User: The target is a YigZ family protein from Actinomycetota.

Target sequence: MSRPDVSADPLDTVAAPVRVESEVKGSRFIGDLVPVVDLAAADAAIVAARREFSDARHHCTALVIGPDGARQRSNDDGEPSGTAGAPMLAVLRGARLTDVVVVVTRYFGGTLLGTGGLARAYGGAVTDAVAAATRLRRRTVRRVAVHTRHEDAGRLEHRLRIWAGARGQVEVAPGTYDAEGARFELALLPEASDALHTLLAEDGGAVHLDELGTALRRSPVDGA

Starting minibinder: MNFETDVRILRNKKGEIIAIIRVVKDDKGEFLSGYIILIKDGKYKIKPLKSMKEVDEIEDELLQ

Predicted structure:
Amino acid sequence: MSRPDVSADPLDTVAAPVRVESEVKGSRFIGDLVPVVDLAAADAAIVAARREFSDARHHCTALVIGPDGARQRSNDDGEPSGTAGAPMLAVLRGARLTDVVVVVTRYFGGTLLGTGGLARAYGGAVTDAVAAATRLRRRTVRRVAVHTRHEDAGRLEHRLRIWAGARGQVEVAPGTYDAEGARFELALLPEASDALHTLLAEDGGAVHLDELGTALRRSPVDGA
Amino acid sequence: MNFETDVRILRNKKGEIIAIIRVVKDDKGEFLSGYIILIKDGKYKIKPLKSMKEVDEIEDELLQ
């Protein structure tokens, strides 16, 4: 079974903020991986981490922003150059993430780690945060409108919403109604197309489908 | 002395690096120096940057 070519190399984001902690030779590392829609949101997340952990000497950061990950930044925040931000950014890139910022806050534990030790600790904190995150994938969806008569609308809407809730492969917008009947907009992943046709055929009501084009949607990787 | 280095990497839609911006800031977070490496067809041009305003402007221009 082959899928339509929706995206050859997608970048994911994360569904919700994740915090992890680790300890290396007494030093404590707190990793915050946060989904962000733009640079302003990323800056706000960095400021928030600095305020929460205002007594820490280092709040190192890395971020990737944009649908193609075109904006990438790293900052060592007082660690030796290249020992924190760069390893952190490398993990985000290797995980193929975008629209995220990660902040790793470090409390020094009395034992020096060296540049290699720092790179592994900062990179490891981000690796742990990525592993704990729920990923959201950008997928191309097919947009359709289903038109039906008033007498069929309630039954059809109920069935569409049960189907959508069970699978995560389709979203159903709130219905709109006029003198002629009801209209339900759907956004479908490609693998849901056959199921829609089956559902409509089993419903038995008179329906008309309009193709509305395609769009990008973020959906859970595990649930899709 | 506690200088801070910001690194920004700009990529095109193919994922290729088109620019690297490096900024050095003082311990108060104020701009001290910076430069951009522009990358096209495997060739490099290096240009100094004189302020954070210039850094932000060139980044946005390149990603338009």
């Amino acid at each position: 079974m082959s899928r339509p070519d929706v995206s050859a190399d997608p970048l994911d984001t994360v569904a919700a903020p994740v915090r992890v902690e680790s300890e290396v030779k007494g030093s404590r590392f707190i990793g915050d991986l946060v989904p962000v829609v733009d640079l302003a949101a990323a800056d706000a997340a960095i400021v928030a981490a600095r305020r929460e952990f205002s007594d820490a000497r280092h709040h190192c950061t890395a971020l990737v922003i944009g649908p193609d990950g075109a904006r990438q930044r790293s900052n060592d925040d007082g660690e030796p150059s290249g020992t924190a931000g760069a390893p952190m950014l490398a993990v985000l890139r290797g995980a193929r993430l975008t629209d995220v910022v990660v902040v790793v806050t470090r409390y020094f534990g009395g034992t020096l780690l060296g540049t290699g030790g720092l790179a592994r600790a900062y990179g490891g904190a981000v690796t742990d945060a990525v592993a704990a995150a729920t990923r959201l994938r950008r997928r191309t969806v097919r947009r359709v409108a289903v038109h039906t008569r008033h007498e069929d609308a309630g039954r059809l809407e109920h069935r569409l919403r049960i189907w959508a809730g069970a699978r995560g492969q389709v979203e159903v917008a709130p219905g709109t109604y006029d003198a002629e009947g009801a209209r339900f907009e759907l956004a479908l992943l490609p693998e849901a197309s056959d199921a829609l046709h089956t559902l409509l055929a089993e419903d038995g009501g008179a329906v008309h489908l309009d193709e509305l084009g395609t769009a990008l949607r973020r959906s859970p990787v595990d649930g899709a | 002395m506690n200088f801070e280095t910001d690194v920004r990497i700009l990529r095109n839609k193919k994922g290729e690096i088109i620019a690297i911006i490096r900024v050095v800031k003082d311990d108060k977070g104020e701009f001290l120096s910076g430069y951009i490496i522009l990358i096209k067809d495997g060739k490099y041009k290096i240009k100094p940057l004189k302020s954070m305003k210039e850094v932000d402007e060139i980044e946005d221009e390149l990603l338009q």

Model: Every structure and outcome discussed here is a computed prediction, and none is a laboratory measurement.

User: The first round makes R8K+I9M in the binder. What happens?

Model: Both residues lie in the binder's first strand. The starting design has no reliable placement on the target, so neither has contacts to describe. The pair is predicted to be harmful. The variant finds no dependable pose either, which leaves the decline unexplained, and the starting design remains the current lead.

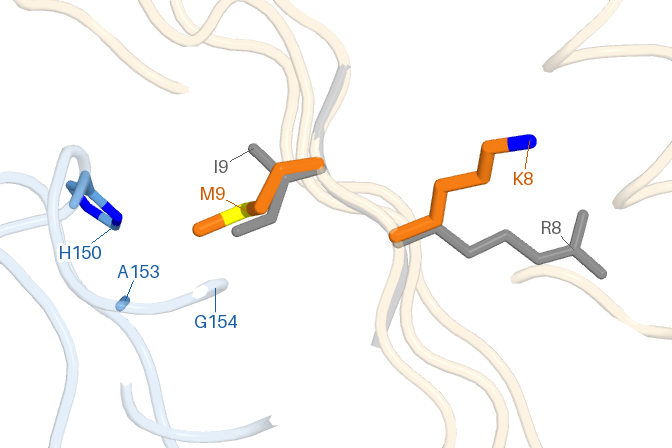
R8K+I9M near target H150, A153 and G154, with the old binder laid onto the new pose, old side chains in gray, new ones in orange and target residues in blue. Only one of the repeated predictions is pictured each time, with dashes for its possible hydrogen bonds; some don't hold up in repeat predictions, and the text doesn't count them.

User: What about E4Q?

Model: Binder E4 sits earlier in the same strand, also without known partners. Exchanging its acid for an amide is predicted to be harmful. The placement is still uncertain, so no contact accounts for the result, and E4 stays.

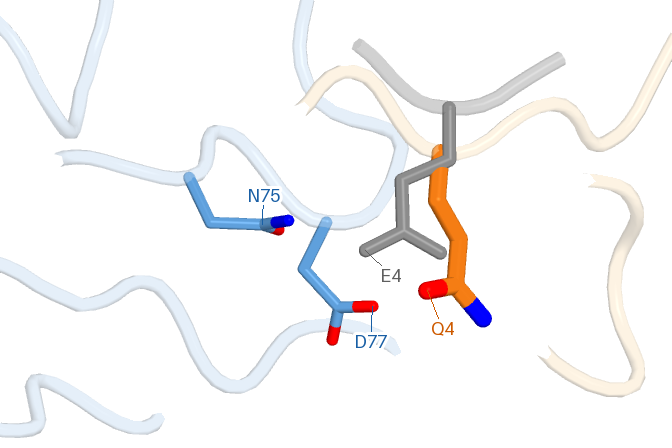
E4Q shown with target N75 and D77.

User: And R8T?

Model: This replaces the binder's long, positive R8, which has no defined contacts, with a short polar residue. It is predicted to be helpful. The binder now has a credible pose, with its first strand paired along a target strand and T8 hydrogen bonding to target R73. Threonine favors strands, and removing a positive charge probably eases the approach to target R71 and R73. The R8T design becomes the current lead.

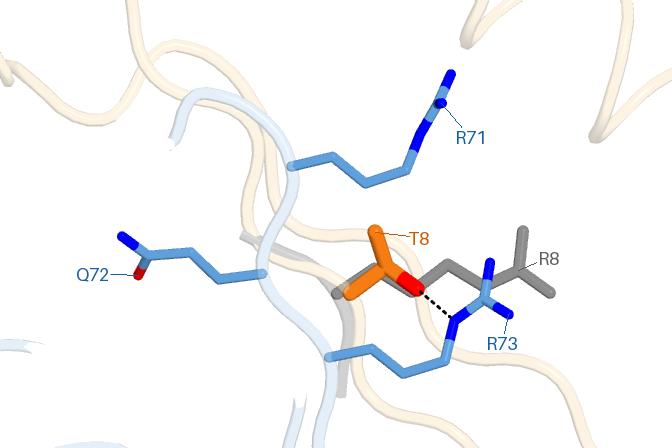
R8T alongside target R71, Q72 and R73.

User: How does L10R do on that design?

Model: Binder L10, in the first strand, rests against target R71. Arginine here is predicted to be very harmful, and the binder no longer settles into a reliable pose. Leucine can lie against the hydrocarbon part of an arginine side chain, whereas a second arginine probably brings repulsion. L10 is kept.

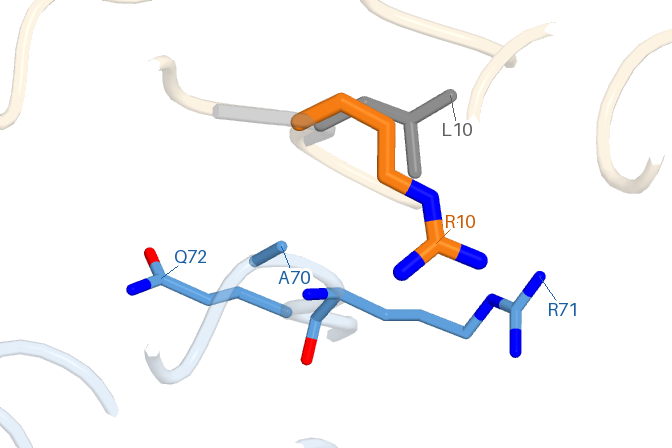
L10R near target A70, R71 and Q72, with the variant laid onto the earlier design's pose.

User: What does R11T do?

Model: Binder R11 makes a backbone hydrogen bond with target A70, hydrogen bonds to Q72, and leans on Q72 and R93, close to the latter's positive charge. The mutation is predicted to be harmless, with essentially no change. T11 retains only the backbone bond to A70. Lost contacts and relief from repulsion may roughly cancel. The current lead keeps R11.

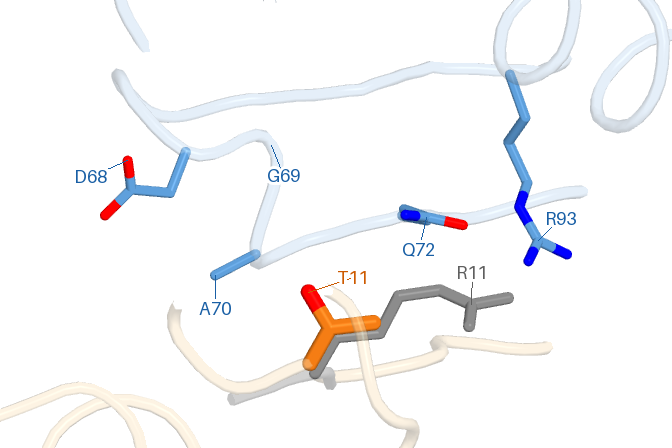
R11T among target D68, G69, A70, Q72 and R93.

User: Next is E59Q. Where does that act?

Model: E59 is in the binder's helix and forms salt bridges with target R71 and R73. Glutamine is predicted to be harmful. Q59 only grazes R71, and the hydrogen bond from binder T8 to R73 disappears too. Those losses may contribute, though they do not establish the cause. E59 stays.

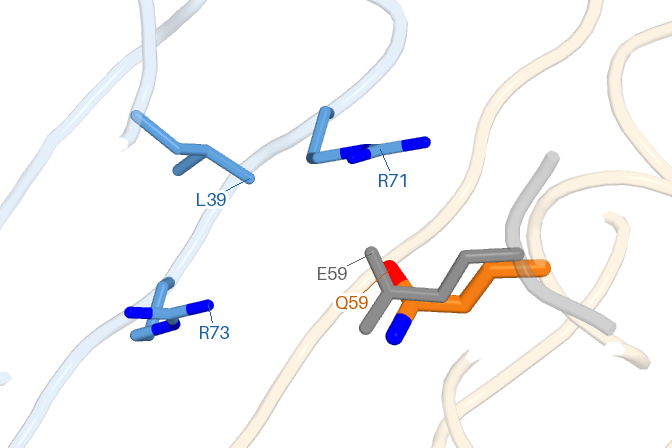
E59Q with target L39, R71 and R73.

User: What comes of I9H+R11W?

Model: Binder I9 pairs through its backbone with target Q72, while R11 bonds to A70 and Q72 and lies against Q72 and R93. Together the mutations are predicted to be harmful, and neither is adopted. Both backbone bonds survive, but W11 now contacts target R3, P4 and A70 in place of Q72 and R93. Histidine may support the strand less well than isoleucine, or tryptophan may fit poorly; the pair does not tell us which.

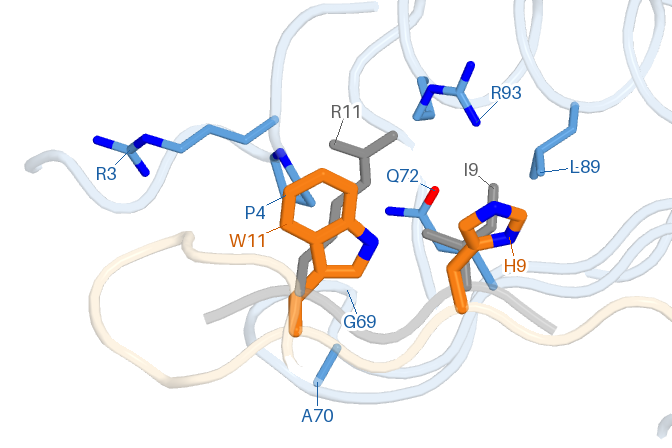
I9H+R11W with target R3, P4, A70, Q72 and R93.

User: And D6L?

Model: Binder D6, in the first strand, lies against target R73 and hydrogen bonds to N75. Leucine is predicted to be harmless, leaving the design about level. L6 still rests on R73, but the bond to N75 goes, as does the neighboring one from binder T5's backbone. Nonpolar contact with R73 may make up for them. With no gain, the current lead retains D6.

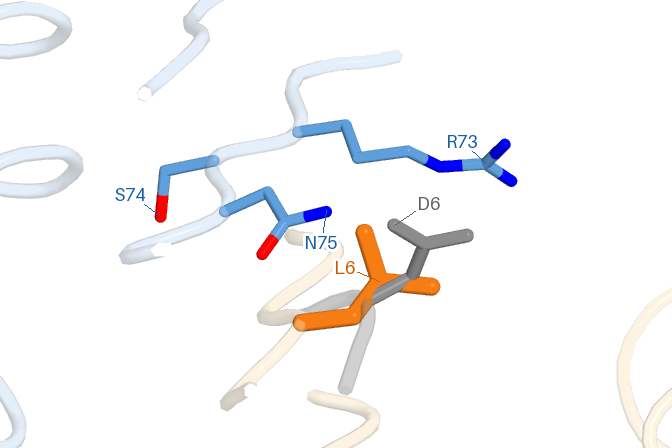
D6L beside target R73, S74 and N75.

User: How about E59A?

Model: This cuts the helix residue that bridges target R71 and R73 down to a methyl group. The prediction is that it is harmless, with little difference either way. A59 hardly reaches R71, and binder T8 loses its bond to R73. Glutamine gave the same losses and fared worse, so the contacts alone cannot explain both results. Alanine's strong preference for helices may compensate. E59 remains in the current lead, though its salt bridges appear dispensable.

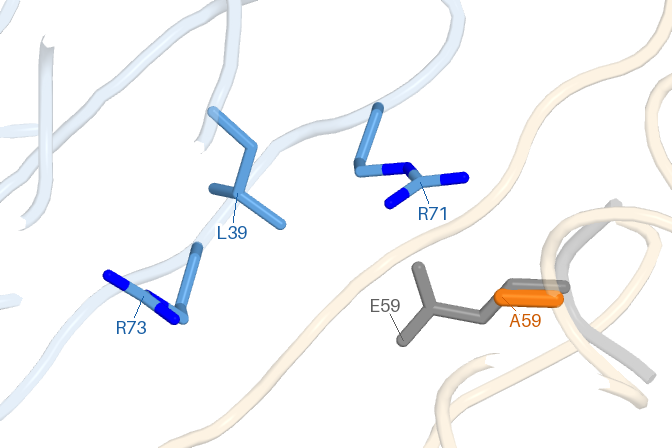
E59A shown with target L39, R71 and R73.

User: What is the outcome for L10K?

Model: Lysine replaces the binder leucine lying against target R71, and is predicted to be severely harmful. No dependable pose remains. Arginine did the same, which supports the inference that a positive charge is unwelcome beside R71, although losing leucine's shape could matter too. L10 stays.

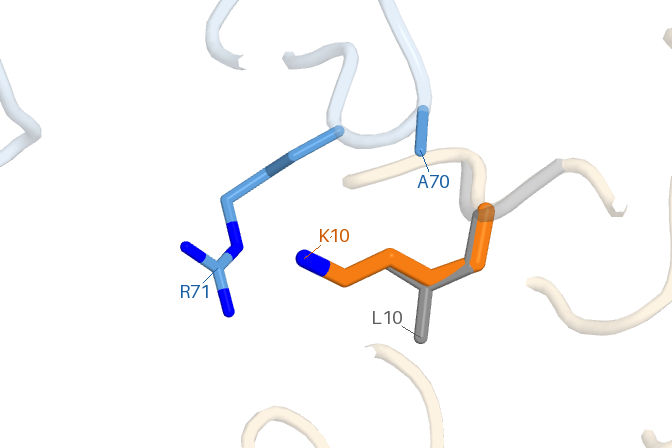
L10K near target A70 and R71, with the variant laid onto the earlier design's pose.

User: The next round combines V7W+K13L. How does it go?

Model: Binder V7 shares a backbone hydrogen bond with target S74, and K13, in a binder loop, forms a salt bridge with target D68. This combination is predicted to be very harmful. The binder's placement becomes uncertain. Tryptophan could crowd the paired strands, and leucine cannot make the salt bridge, but neither effect is isolated. Both mutations are dropped.

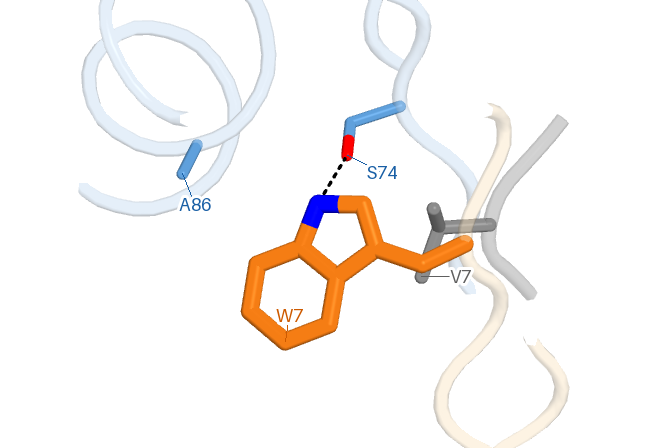
V7W with target S74 and A86.

User: What about E4Y+T8D?

Model: In the current lead, binder E4 forms a salt bridge with target R50 but also sits near the negative D77. T8 hydrogen bonds to R73. The double mutation is predicted to be strongly harmful, leaving no trustworthy pose. Aspartate might seem a good partner for R73, but it is a poor strand former, and tyrosine adds considerable bulk. Either could be responsible, and the current lead is unchanged.

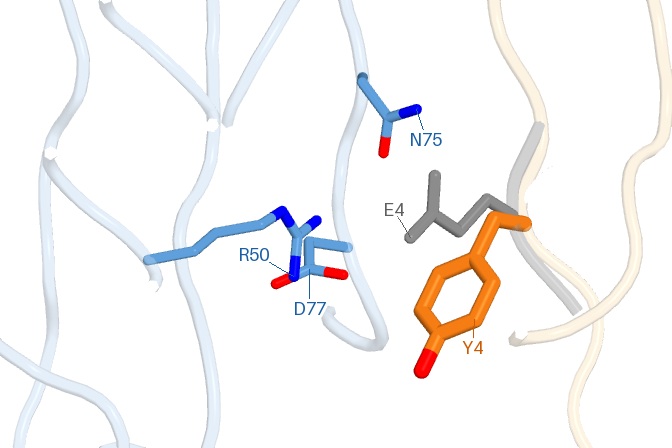
E4Y near target R50, N75 and D77, with the variant laid onto the earlier design's pose.

User: And M1D+R11F?

Model: M1, at the binder's tip, has no lasting contact with the target. R11 bonds to target A70 and Q72 and lies near the like charge of R93. The pair is predicted to be helpful and joins R8T in the current lead. D1 also makes no consistent contact, while F11 keeps the backbone bond to A70 and rests on A70 and Q72. The ring may supply packing that threonine lacked while avoiding arginine's repulsion. However, D1 also makes the binder more negative, so neither mutation can take sole credit.

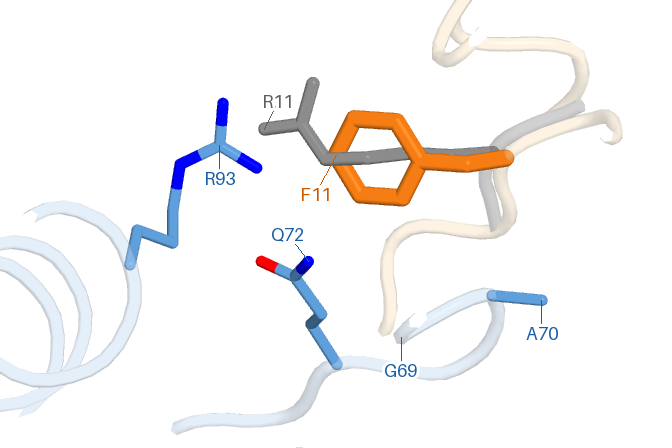
R11F among target G69, A70, Q72 and R93.

User: What does E59K do from there?

Model: It reverses the charge of the binder residue that pairs with target R71 and R73. That is predicted to be highly harmful, and the binder loses its well-defined placement. Since alanine was tolerated, the likely problem is the added positive charge facing those arginines, more than the missing salt bridges. E59 is retained.

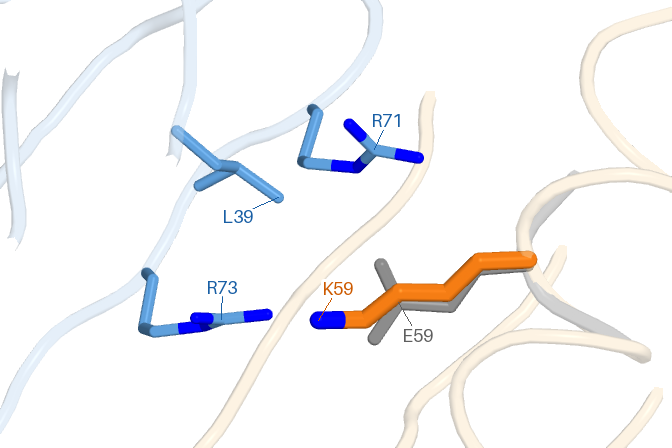
E59K near target L39, R71 and R73, with the variant laid onto the earlier design's pose.

User: How does E4S fare?

Model: Binder E4 still sits between an attraction to target R50 and a repulsion from D77. Serine is predicted to be helpful, and is carried into the current lead. S4 gives up the salt bridge and only brushes N75 and D77. Relief from repulsion may outweigh that loss. Glutamine also removed the charge and did worse, although in a design without a reliable pose, so small size may matter as well.

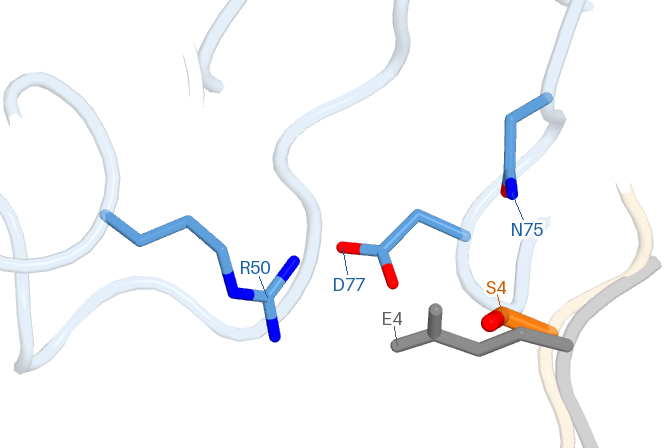
E4S with target R50, N75 and D77.

User: What about D6S?

Model: Binder D6 continues to lie on target R73 and hydrogen bond to N75. Here serine is predicted to be harmful. S6 touches N75 but loses both of aspartate's interactions, and binder T5's backbone bond to N75 goes too. Leucine gave up the same hydrogen bonds without penalty while still touching R73, which suggests that serine is too short to compensate. D6 stays.

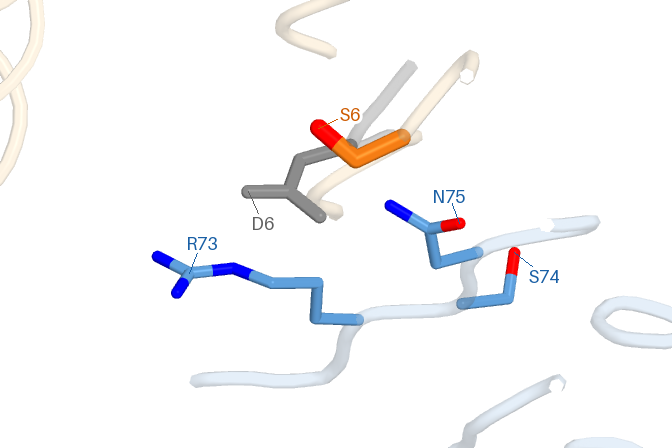
D6S beside target R73, S74 and N75.

User: And T5Y?

Model: Binder T5, in the first strand, hydrogen bonds to target N75 through its backbone. The change to tyrosine is predicted to be harmful. Y5 keeps that bond and gains no new partner, so the contacts do not explain the decline. The current lead keeps T5.

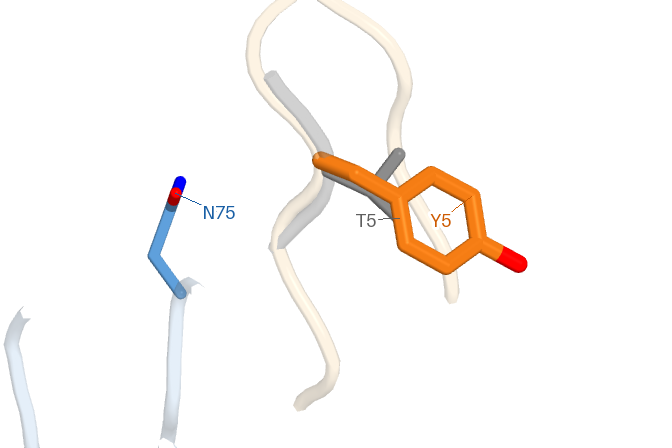
T5Y shown with target N75.

User: What happens with D6P?

Model: Proline replaces the binder aspartate that contacts target R73 and bonds to N75. It is predicted to be very harmful and is not kept. P6 touches both R73 and N75, but the hydrogen bond is gone. Reaching R73 is evidently not enough. Proline lacks a backbone amide hydrogen and restricts the chain's angles, so it probably distorts the strand that pairs with the target.

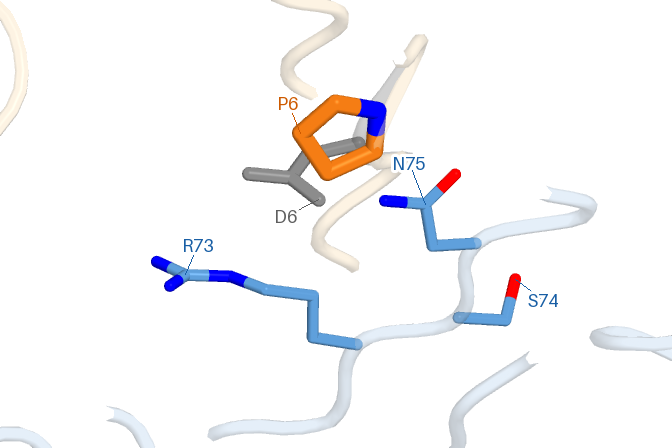
D6P beside target R73, S74 and N75.

User: Which design is best overall?

Model: The one carrying M1D+E4S+R8T+R11F. It is predicted to be a large improvement on the start, and its modelled interface is well defined.

Final sequence: DNFSTDVTILFNKKGEIIAIIRVVKDDKGEFLSGYIILIKDGKYKIKPLKSMKEVDEIEDELLQ

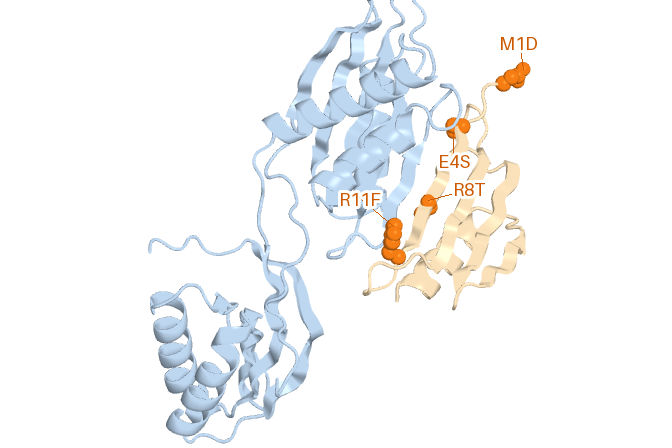
The whole final complex, with the target in pale blue, the binder in pale orange and the side chains that differ from the start as orange spheres.

User: So what does this target want from a binder?

Model: The predictions favor a strand laid along the target's stretch from A70 to N75. The backbones of binder T5, V7, I9 and F11 hydrogen bond to target N75, S74, Q72 and A70 respectively. The binder's helix adds salt bridges from E59 to R71 and R73 and from D60 to R71, while L63 rests on A70 and R71.

Around those target arginines, the favored side chains are threonine at binder position 8, leucine at 10, and glutamate at 59, where alanine is tolerated but glutamine does worse. Position 6 suits a residue that reaches R73 without straining the strand, such as aspartate or leucine. Position 4 favors a small, neutral serine near target D77. Phenylalanine at 11 lies against target A70, Q72 and R93 in the final model, though its benefit is seen only together with M1D.

The predictions argue most strongly against positive charges at binder positions 10 and 59 and proline at 6, and they also disfavor arginine at 8 and serine at 6. Tyrosine or tryptophan along the strand calls for caution, though only T5Y shows that on its own.